The target is the UPF0235 protein C15orf40-like protein from Artiodactyla.

Target sequence: MLQFGDRCPVAVDPKGCVTIAIHATPGSKQNAVTDLTIEAVSVAIVAPRLEEEAELHLYLSKILELRKSGVVLDKGGRSCEKVVKLLASTTPEEILEKLKNKS

Starting minibinder sequence: QYLIRNFYKLKDYYIRIEIEEEEDENGIKNLLVRIYMRKVGGIYELLKKAKKKTEEKAKELFEKMDDADDDLEKTIKIIEEFFNQ

A model of the two together, with the target as the first chain:
């Protein structure tokens, strides 16, 4: 399994929640995880920028197999660089594996 | 203080629920809940705003919204009940 150096896009915040650094790109032809880097998970979203935030939230809920309320856009809101917080009981390793399977 | 945004898609509409922590005039921390709705292709408009909500009530709202399975009539009823509390 490929390890990221001293930074990982999937981490645990001080309160114990798993977080994901996301670089979102709107206007694609399909939803996809397009890259996994030490800085971020790149996600392409079908929708235009105005709808991107909603569709990203829905897509992540689907691929991570979590309830919609368990996936929260915590930082970055409307920017292409976002932080997603997961309120469900999970681990960074489980989340990274699911993201790799979708890449 | 934090800002949480959850999204729901209902046929031709998006719903965005925002939760923000705020202090009331007595210095007590409460939740401000805003619900926005837009038609696909349109813009978000504020539908409802409620102050002085607790984390327990917000969790209840989200759980009911998740369980509504994107059904429009159930979603409207859940929102109306939340704002009548």
């Amino acid at each position: 399994m490929l390890q990221f150096g001293d930074r990982c896009p999937v981490a645990v915040d001080p309160k114990g929640c798993v977080t994901i650094a996301i670089h979102a790109t709107p206007g694609s032809k399909q939803n996809a995880v397009t890259d996994l880097t030490i800085e971020a998970v790149s996600v392409a979203i079908v929708a235009p920028r105005l709808e991107e935030e909603a569709e990203l939230h829905l897509y992540l809920s689907k691929i991570l197999e979590l309830r919609k309320s368990g996936v929260v856009l915590d930082k970055g809101g409307r920017s292409c660089e976002k932080v997603v917080k997961l309120l469900a009981s999970t681990t960074p390793e489980e989340i990274l594996e699911k993201l790799k399977n979708k890449s | 203080q934090y800002l949480i945004r959850n999204f729901y898609k209902l046929k031709d509409y998006y719903i965005r629920i925002e939760i923000e922590e705020e202090e009331d005039e007595n210095g007590i921390k409460n939740l401000l809940v805003r619900i926005y709705m837009r038609k696909v292709g349109g813009i978000y408009e504020l539908l409802k705003k409620a102050k002085k909500k607790t984390e327990e009530k917000a969790k209840e709202l989200f759980e009911k919204m998740d369980d509504a399975d994107d059904d429009l009539e159930k979603t409207i009823k859940i929102i109306e009940e939340f704002f009548n509390q």

All structures and binding effects described here are computed predictions, not measurements.

Trial 1 tries Ile4Met in the binder's first strand, and predicted binding holds steady. Isoleucine rests against the target's Val72, and the longer, more flexible methionine does the same. One hydrophobic side chain stands in for another without finding a new partner. The starting design remains the reference, the best design so far and the one on which the next edit is made.

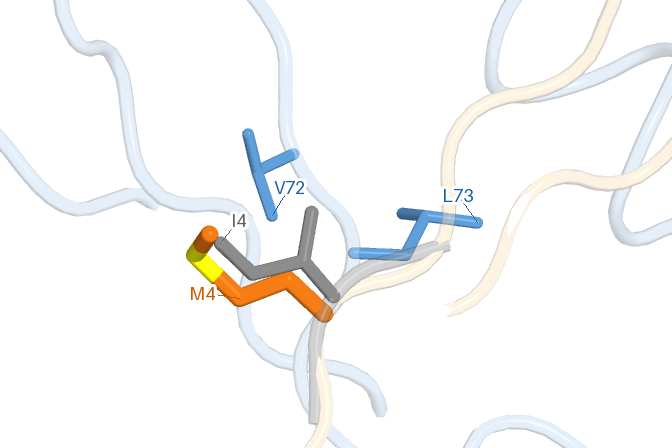
Ile4Met is shown with the old side chain in gray, the new one in orange, and target residues Val72 and Leu73 in blue. The close-ups each come from a single predicted structure, whose polar contacts are dashed; some don't hold up in repeat predictions, and the text doesn't count them.

Following Arg38Lys in the binder's third strand, trial 2 shows greatly enhanced predicted binding. Arginine forms a salt bridge with Glu51 on a target helix. Lysine keeps that bridge and also packs against the glutamate, which suggests that the shorter, slimmer side chain fits better while supplying the same charge. This design becomes the reference.

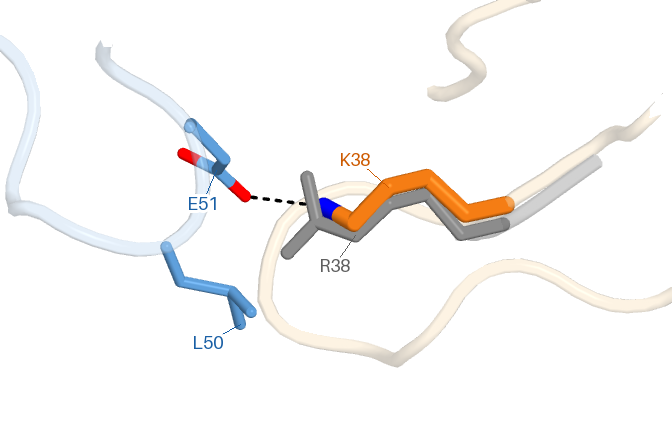
Arg38Lys is shown beside target residues Leu50 and Glu51.

In trial 3, Lys38His at the same position is predicted to weaken binding. Histidine still lies against the target's Glu51, but a hydrogen bond replaces the salt bridge. Being mostly uncharged at neutral pH, it is probably a poorer partner for the carboxylate. A new contact between binder Tyr14 and target Leu58 does not compensate, and Lys38 stays.

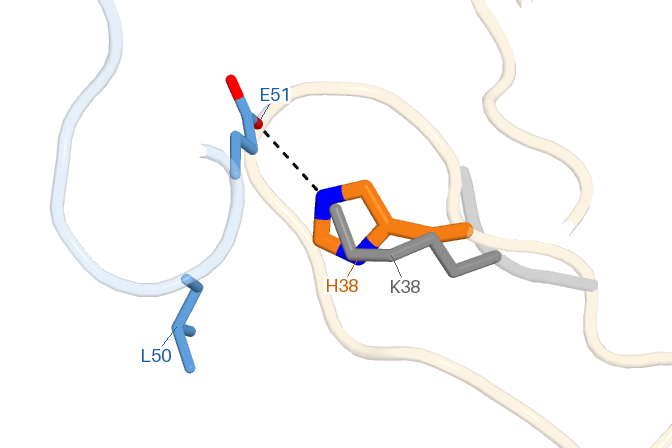
Lys38His is shown beside target residues Leu50 and Glu51.

The modelled interface for trial 4, Lys9Tyr in the binder's first strand, is likely worse than that of the reference. Lysine pairs with the target's Glu55, whereas tyrosine only grazes the target's Leu58. Binder Val40 gains a contact with target Glu51, but the lost charge pair appears to matter more. The edit is dropped.

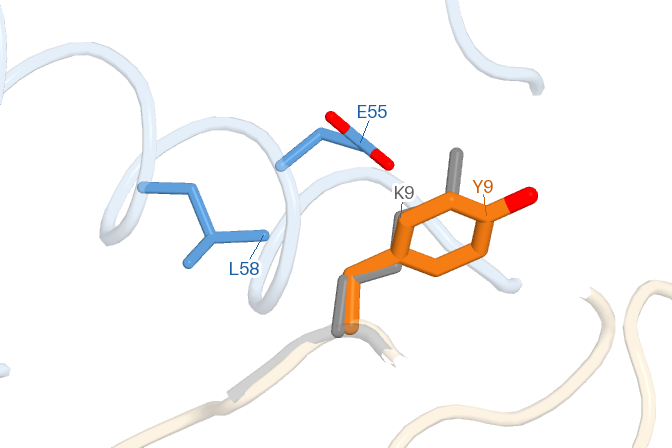
Lys9Tyr appears with target residues Glu55 and Leu58.

Trial 5 evaluates Tyr14Glu in the binder's second strand, and the result is predicted to bind more loosely than the reference. Tyrosine lies across the target's Glu51, Ala54 and Glu55 and hydrogen bonds to Glu55. Glutamate keeps only the contact with Glu51, bringing like charges together. Lost coverage and repulsion may both contribute, even though binder Val40 again reaches that target glutamate. Tyr14 is retained.

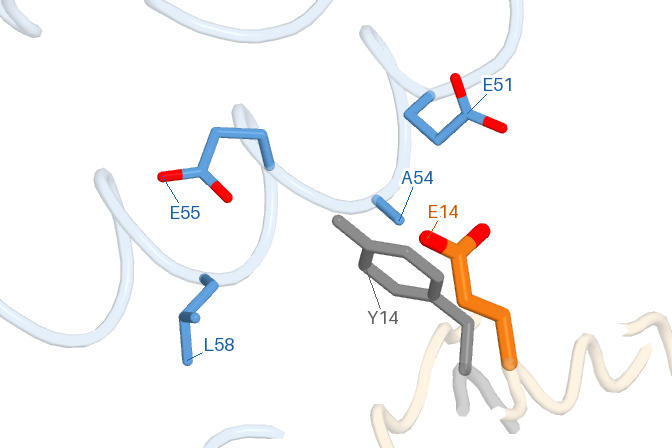
Tyr14Glu appears with target residues Glu51, Ala54, Glu55 and Leu58.

According to the model, Tyr14Ser in trial 6 probably lowers affinity by a large margin. The serine variant cannot be placed reliably on the target, so there are no new contacts to interpret. Since a small, neutral side chain also fails here, the likely lesson is that the ring's bulk and reach matter, and that a hydroxyl alone cannot replace them. The reference is unchanged.

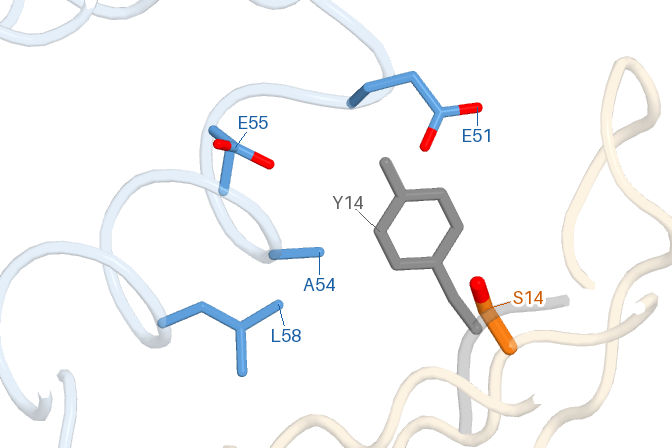
Tyr14Ser appears with target residues Glu51, Ala54, Glu55 and Leu58.

Trial 7 tries Phe62Leu in the binder's first helix, and modelled binding stays about level. Phenylalanine packs against the target's Ser69, which the smaller leucine scarcely reaches. Meanwhile binder Asn6 gains a contact with target His57, so a small loss and a small gain may cancel. The edit is not carried forward.

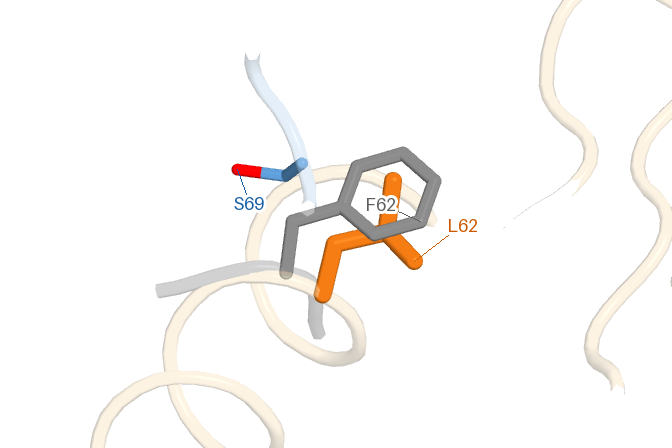
Phe62Leu is shown next to the target's Ser69.

Following Tyr44Ser in a binder loop, predicted binding is reduced in trial 8. Tyrosine only brushes the target's Ala54, and serine makes no lasting contact. Elsewhere, binder Ile4 leaves target Val72, while binder Lys9 meets target Leu58. The ring may help to position the binder indirectly, since its own contact seems too light to explain the loss. Tyr44 stays.

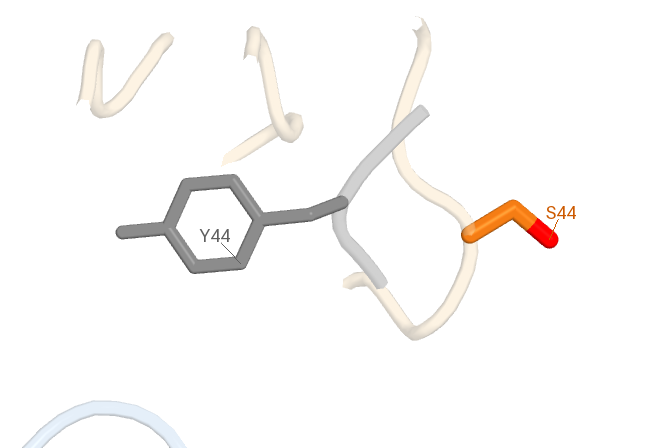
Tyr44Ser is shown with the old binder laid onto the new pose and no target residue close enough to be drawn.

In trial 9, Tyr2Ser, in the loop at the binder's amino terminus, is predicted to leave binding essentially unchanged. Tyrosine makes glancing contact with the target's Asp74 and Lys85, and serine skims only Asp74. A ring so lightly engaged apparently contributes little in this design. With nothing gained, the reference keeps Tyr2.

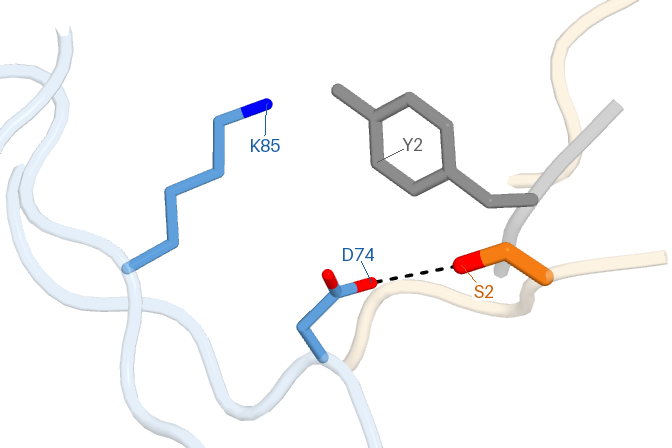
Tyr2Ser is shown with target residues Asp74 and Lys85.

For trial 10, Gly42Asn in a binder loop, the computed interface is likely poorer than that of the reference. Glycine sits at the fringe of the target's Leu50 and Glu51, and asparagine just reaches Glu51. Binder Glu63 loses its backbone hydrogen bond to target Arg67, while binder Lys9 gains contact with target Leu58. Glycine permits backbone shapes that other residues disfavor, so replacing it may shift how the binder sits. The edit is set aside.

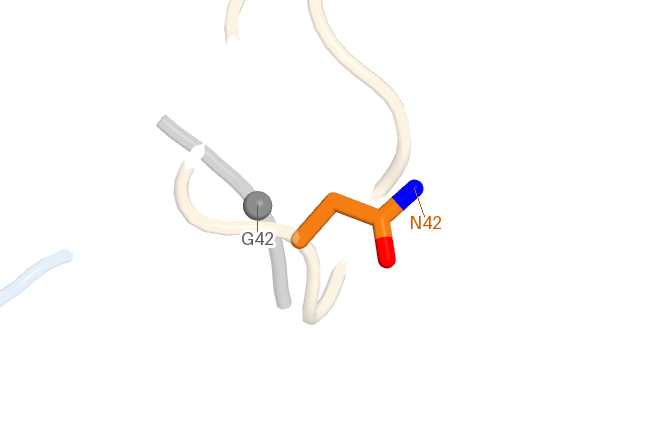
Gly42Asn is shown with no target residue near enough to be drawn.

Trial 11 evaluates Asp67Trp in the binder's first helix, giving a design expected to bind less tightly than the reference. The aspartate forms a salt bridge with Arg67 in a target loop, whereas the bulky, neutral tryptophan finds no stable partner. The backbone hydrogen bond from binder Glu63 to that arginine also disappears. Loosening this polar cluster plausibly explains the result, and the aspartate is kept.

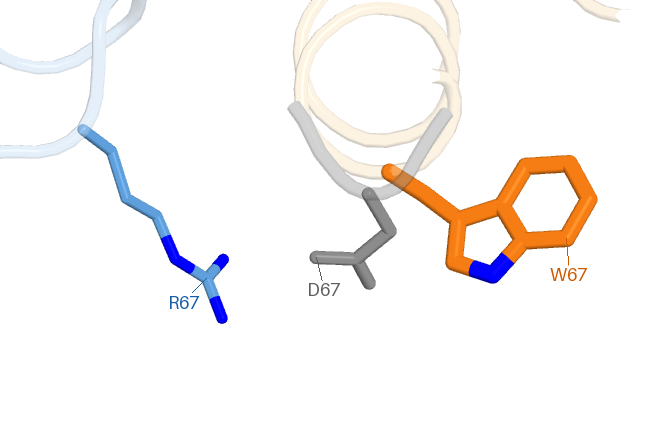
The binder's Asp67Trp is shown beside the target's Arg67.

By the model's estimate, Phe7Arg in the binder's first strand probably lowers affinity sharply in trial 12. Phenylalanine lies against Glu53, Ala54 and His57 on a target helix. Arginine touches the same residues and adds a salt bridge to Glu53 and a hydrogen bond to His57, so the contacts alone do not explain the drop. An aromatic ring may fit this surface better, and stripping water from arginine may cost more than its new bonds return. Phe7 remains.

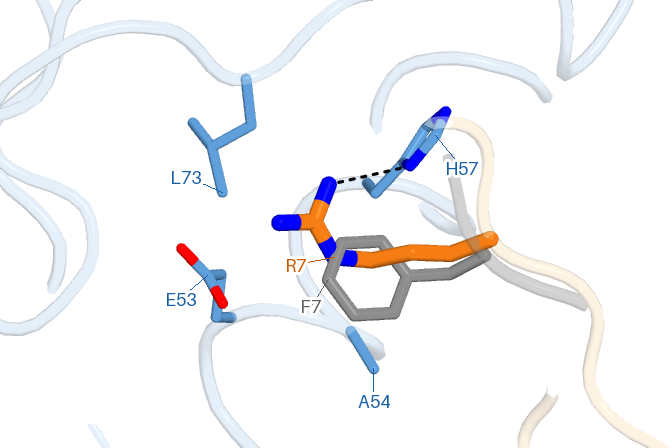
Phe7Arg appears with target residues Glu53, Ala54, His57 and Leu73.

Trial 13 tries Asn6Thr in the binder's first strand, and predicted binding rises. Both side chains make only faint contact with the target's His57, Lys68, Ser69, Val71 and Val72. Binder Lys9 gains packing against target Leu58, but that also occurs in unfavorable trials. One possible explanation is that threonine, branched close to the backbone, favors a strand conformation and steadies this segment. The new reference carries Asn6Thr and Arg38Lys.

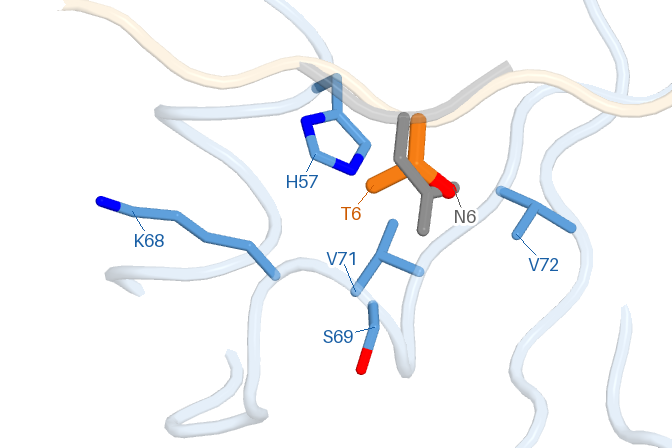
Asn6Thr appears with target residues His57, Lys68, Ser69, Val71 and Val72.

Following Phe7Tyr in trial 14, predicted binding is essentially unaltered. Tyrosine preserves the ring's packing against the target's Glu53, Ala54, His57 and Leu73 and adds a hydrogen bond to Glu53. Together with the arginine result, this suggests that the position rewards an aromatic ring and gains little from extra polar bonds. The reference keeps phenylalanine.

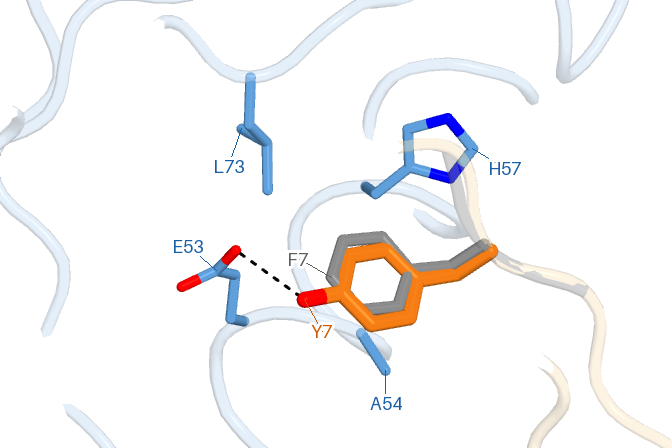
Phe7Tyr appears with target residues Glu53, Ala54, His57 and Leu73.

In trial 15, Arg5Glu in the binder's first strand is predicted to leave binding about the same. A salt bridge with the target's Glu53 gives way to neighboring negative charges, while the hydrogen bond between this residue's backbone and that of target Leu73 survives. Tolerance of a charge reversal suggests that the bridge is worth little, perhaps because water screens it. Arg5 is retained.

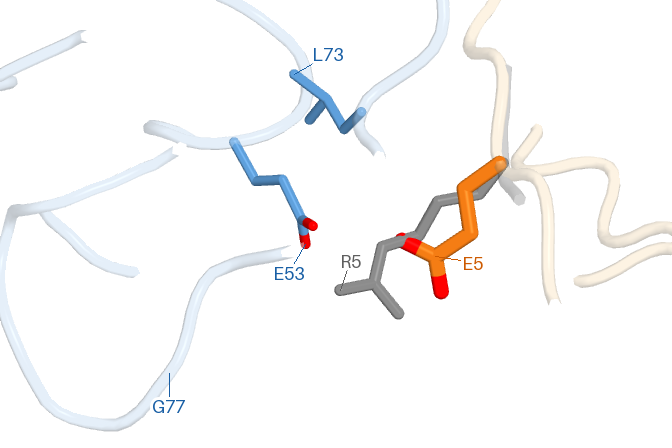
Arg5Glu is shown with target residues Glu53, Leu73 and Gly77.

Trial 16 returns to Ile4Met, and the modelled interface is likely better than that of the reference. Isoleucine contacts the target's Val72, but methionine now reaches Ser69 and Leu87 instead. Binder Arg5 adds a hydrogen bond to the backbone of target Leu73, binder Thr6 settles against target Ser69, and binder Lys9 leaves target Leu58. Only Arg38Lys and Asn6Thr distinguish this setting from trial 1, so one or both presumably let the flexible methionine find a better fit. The edit joins the reference.

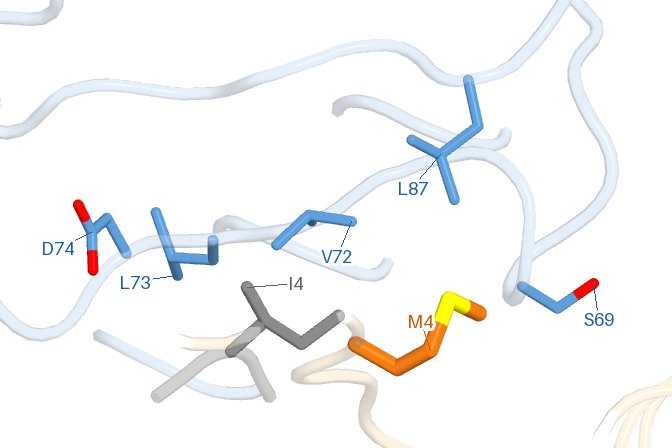
Ile4Met is shown with target residues Ser69, Val72, Leu73, Asp74 and Leu87.

According to the model, Arg5Met in trial 17 probably lowers affinity. Methionine keeps the backbone pairing with target Leu73 and the packing against target Lys75, and binder Met4 gains contact with target Val72. Gone are the salt bridge to target Glu53 and the additional hydrogen bond to Leu73. Because Arg5Glu gives up the bridge without penalty in an earlier reference, the newer hydrogen bond may be the more important loss. Arg5 stays.

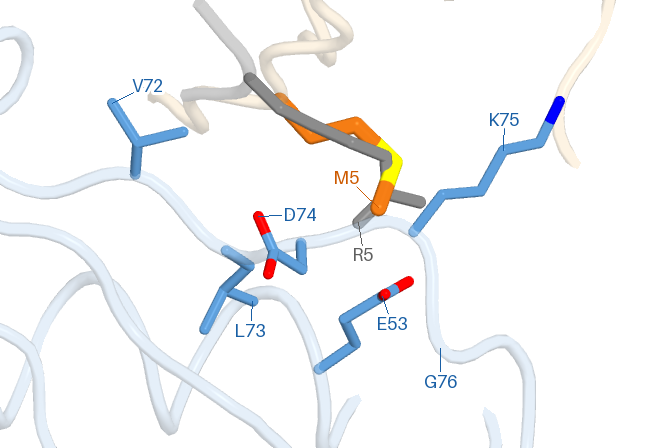
Arg5Met is shown with target residues including Glu53, Leu73 and Lys75.

Trial 18 tries Phe62Leu again, and predicted binding drops. Both side chains pack against the target's Ser69, so the visible differences lie elsewhere. Binder Met4 moves from target Ser69 and Leu87 to Val72, and binder Arg5 loses its extra hydrogen bond to target Leu73, although binder Lys9 regains target Leu58. The ring seems to support the arrangement that arrives with Met4, which would explain why it is dispensable in trial 7. The edit is discarded.

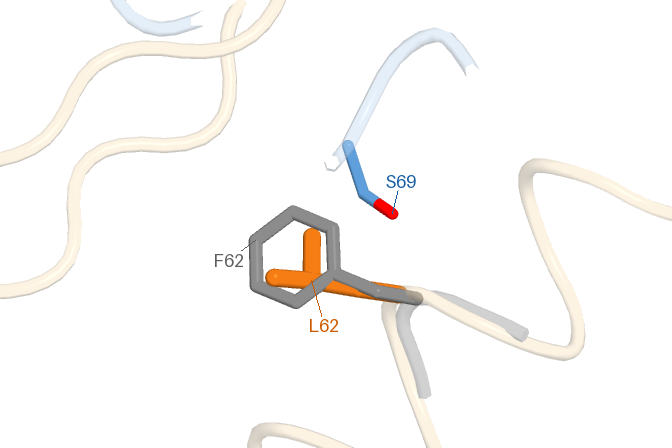
Phe62Leu is shown beside the target's Ser69.

The best design overall is that of trial 16, which combines Ile4Met, Asn6Thr and Arg38Lys. It is predicted to bind far better than the starting design, and its interface is modelled with confidence.

Final sequence: QYLMRTFYKLKDYYIRIEIEEEEDENGIKNLLVRIYMKKVGGIYELLKKAKKKTEEKAKELFEKMDDADDDLEKTIKIIEEFFNQ

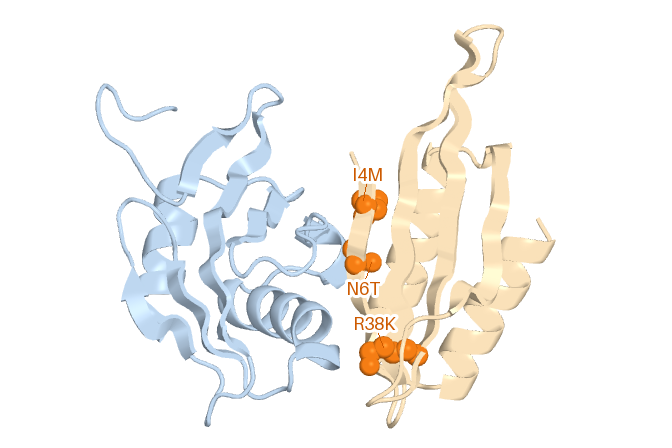
The final complex is shown with the target in pale blue, the binder in pale orange, and the side chains changed by Ile4Met, Asn6Thr and Arg38Lys as orange spheres.

The predictions favor a binder that meets the target's acidic helix with positive charges and aromatic rings. Lysines at binder positions 38 and 9 pair with target Glu51 and Glu55, respectively, and lysine does much better than arginine at 38. Binder Tyr14 spans those glutamates and Ala54, while phenylalanine or tyrosine at position 7 covers target Glu53, Ala54, His57 and Leu73.

Along the binder's first strand, the predictions favor threonine at 6 and, once Thr6 and Lys38 are present, methionine at 4, reaching target Ser69 and Leu87. In that setting they also prefer binder Arg5, bonded to the backbone of target Leu73, and binder Phe62 against target Ser69. The target's basic residues are met by aspartates: binder Asp66 and Asp67 pair with target Arg67, and binder Asp70 with target Lys68, although only Asp67 is tested.

The edits to avoid, by these predictions, are above all serine at binder position 14 and arginine at 7. Glutamate at 14, the neutral replacements tried at 9, 38 and 67, and the loop edits Gly42Asn and Tyr44Ser also fare worse. An added polar bond does not ensure stronger predicted binding, and an edit that is neutral in one design can help or harm once other positions have changed.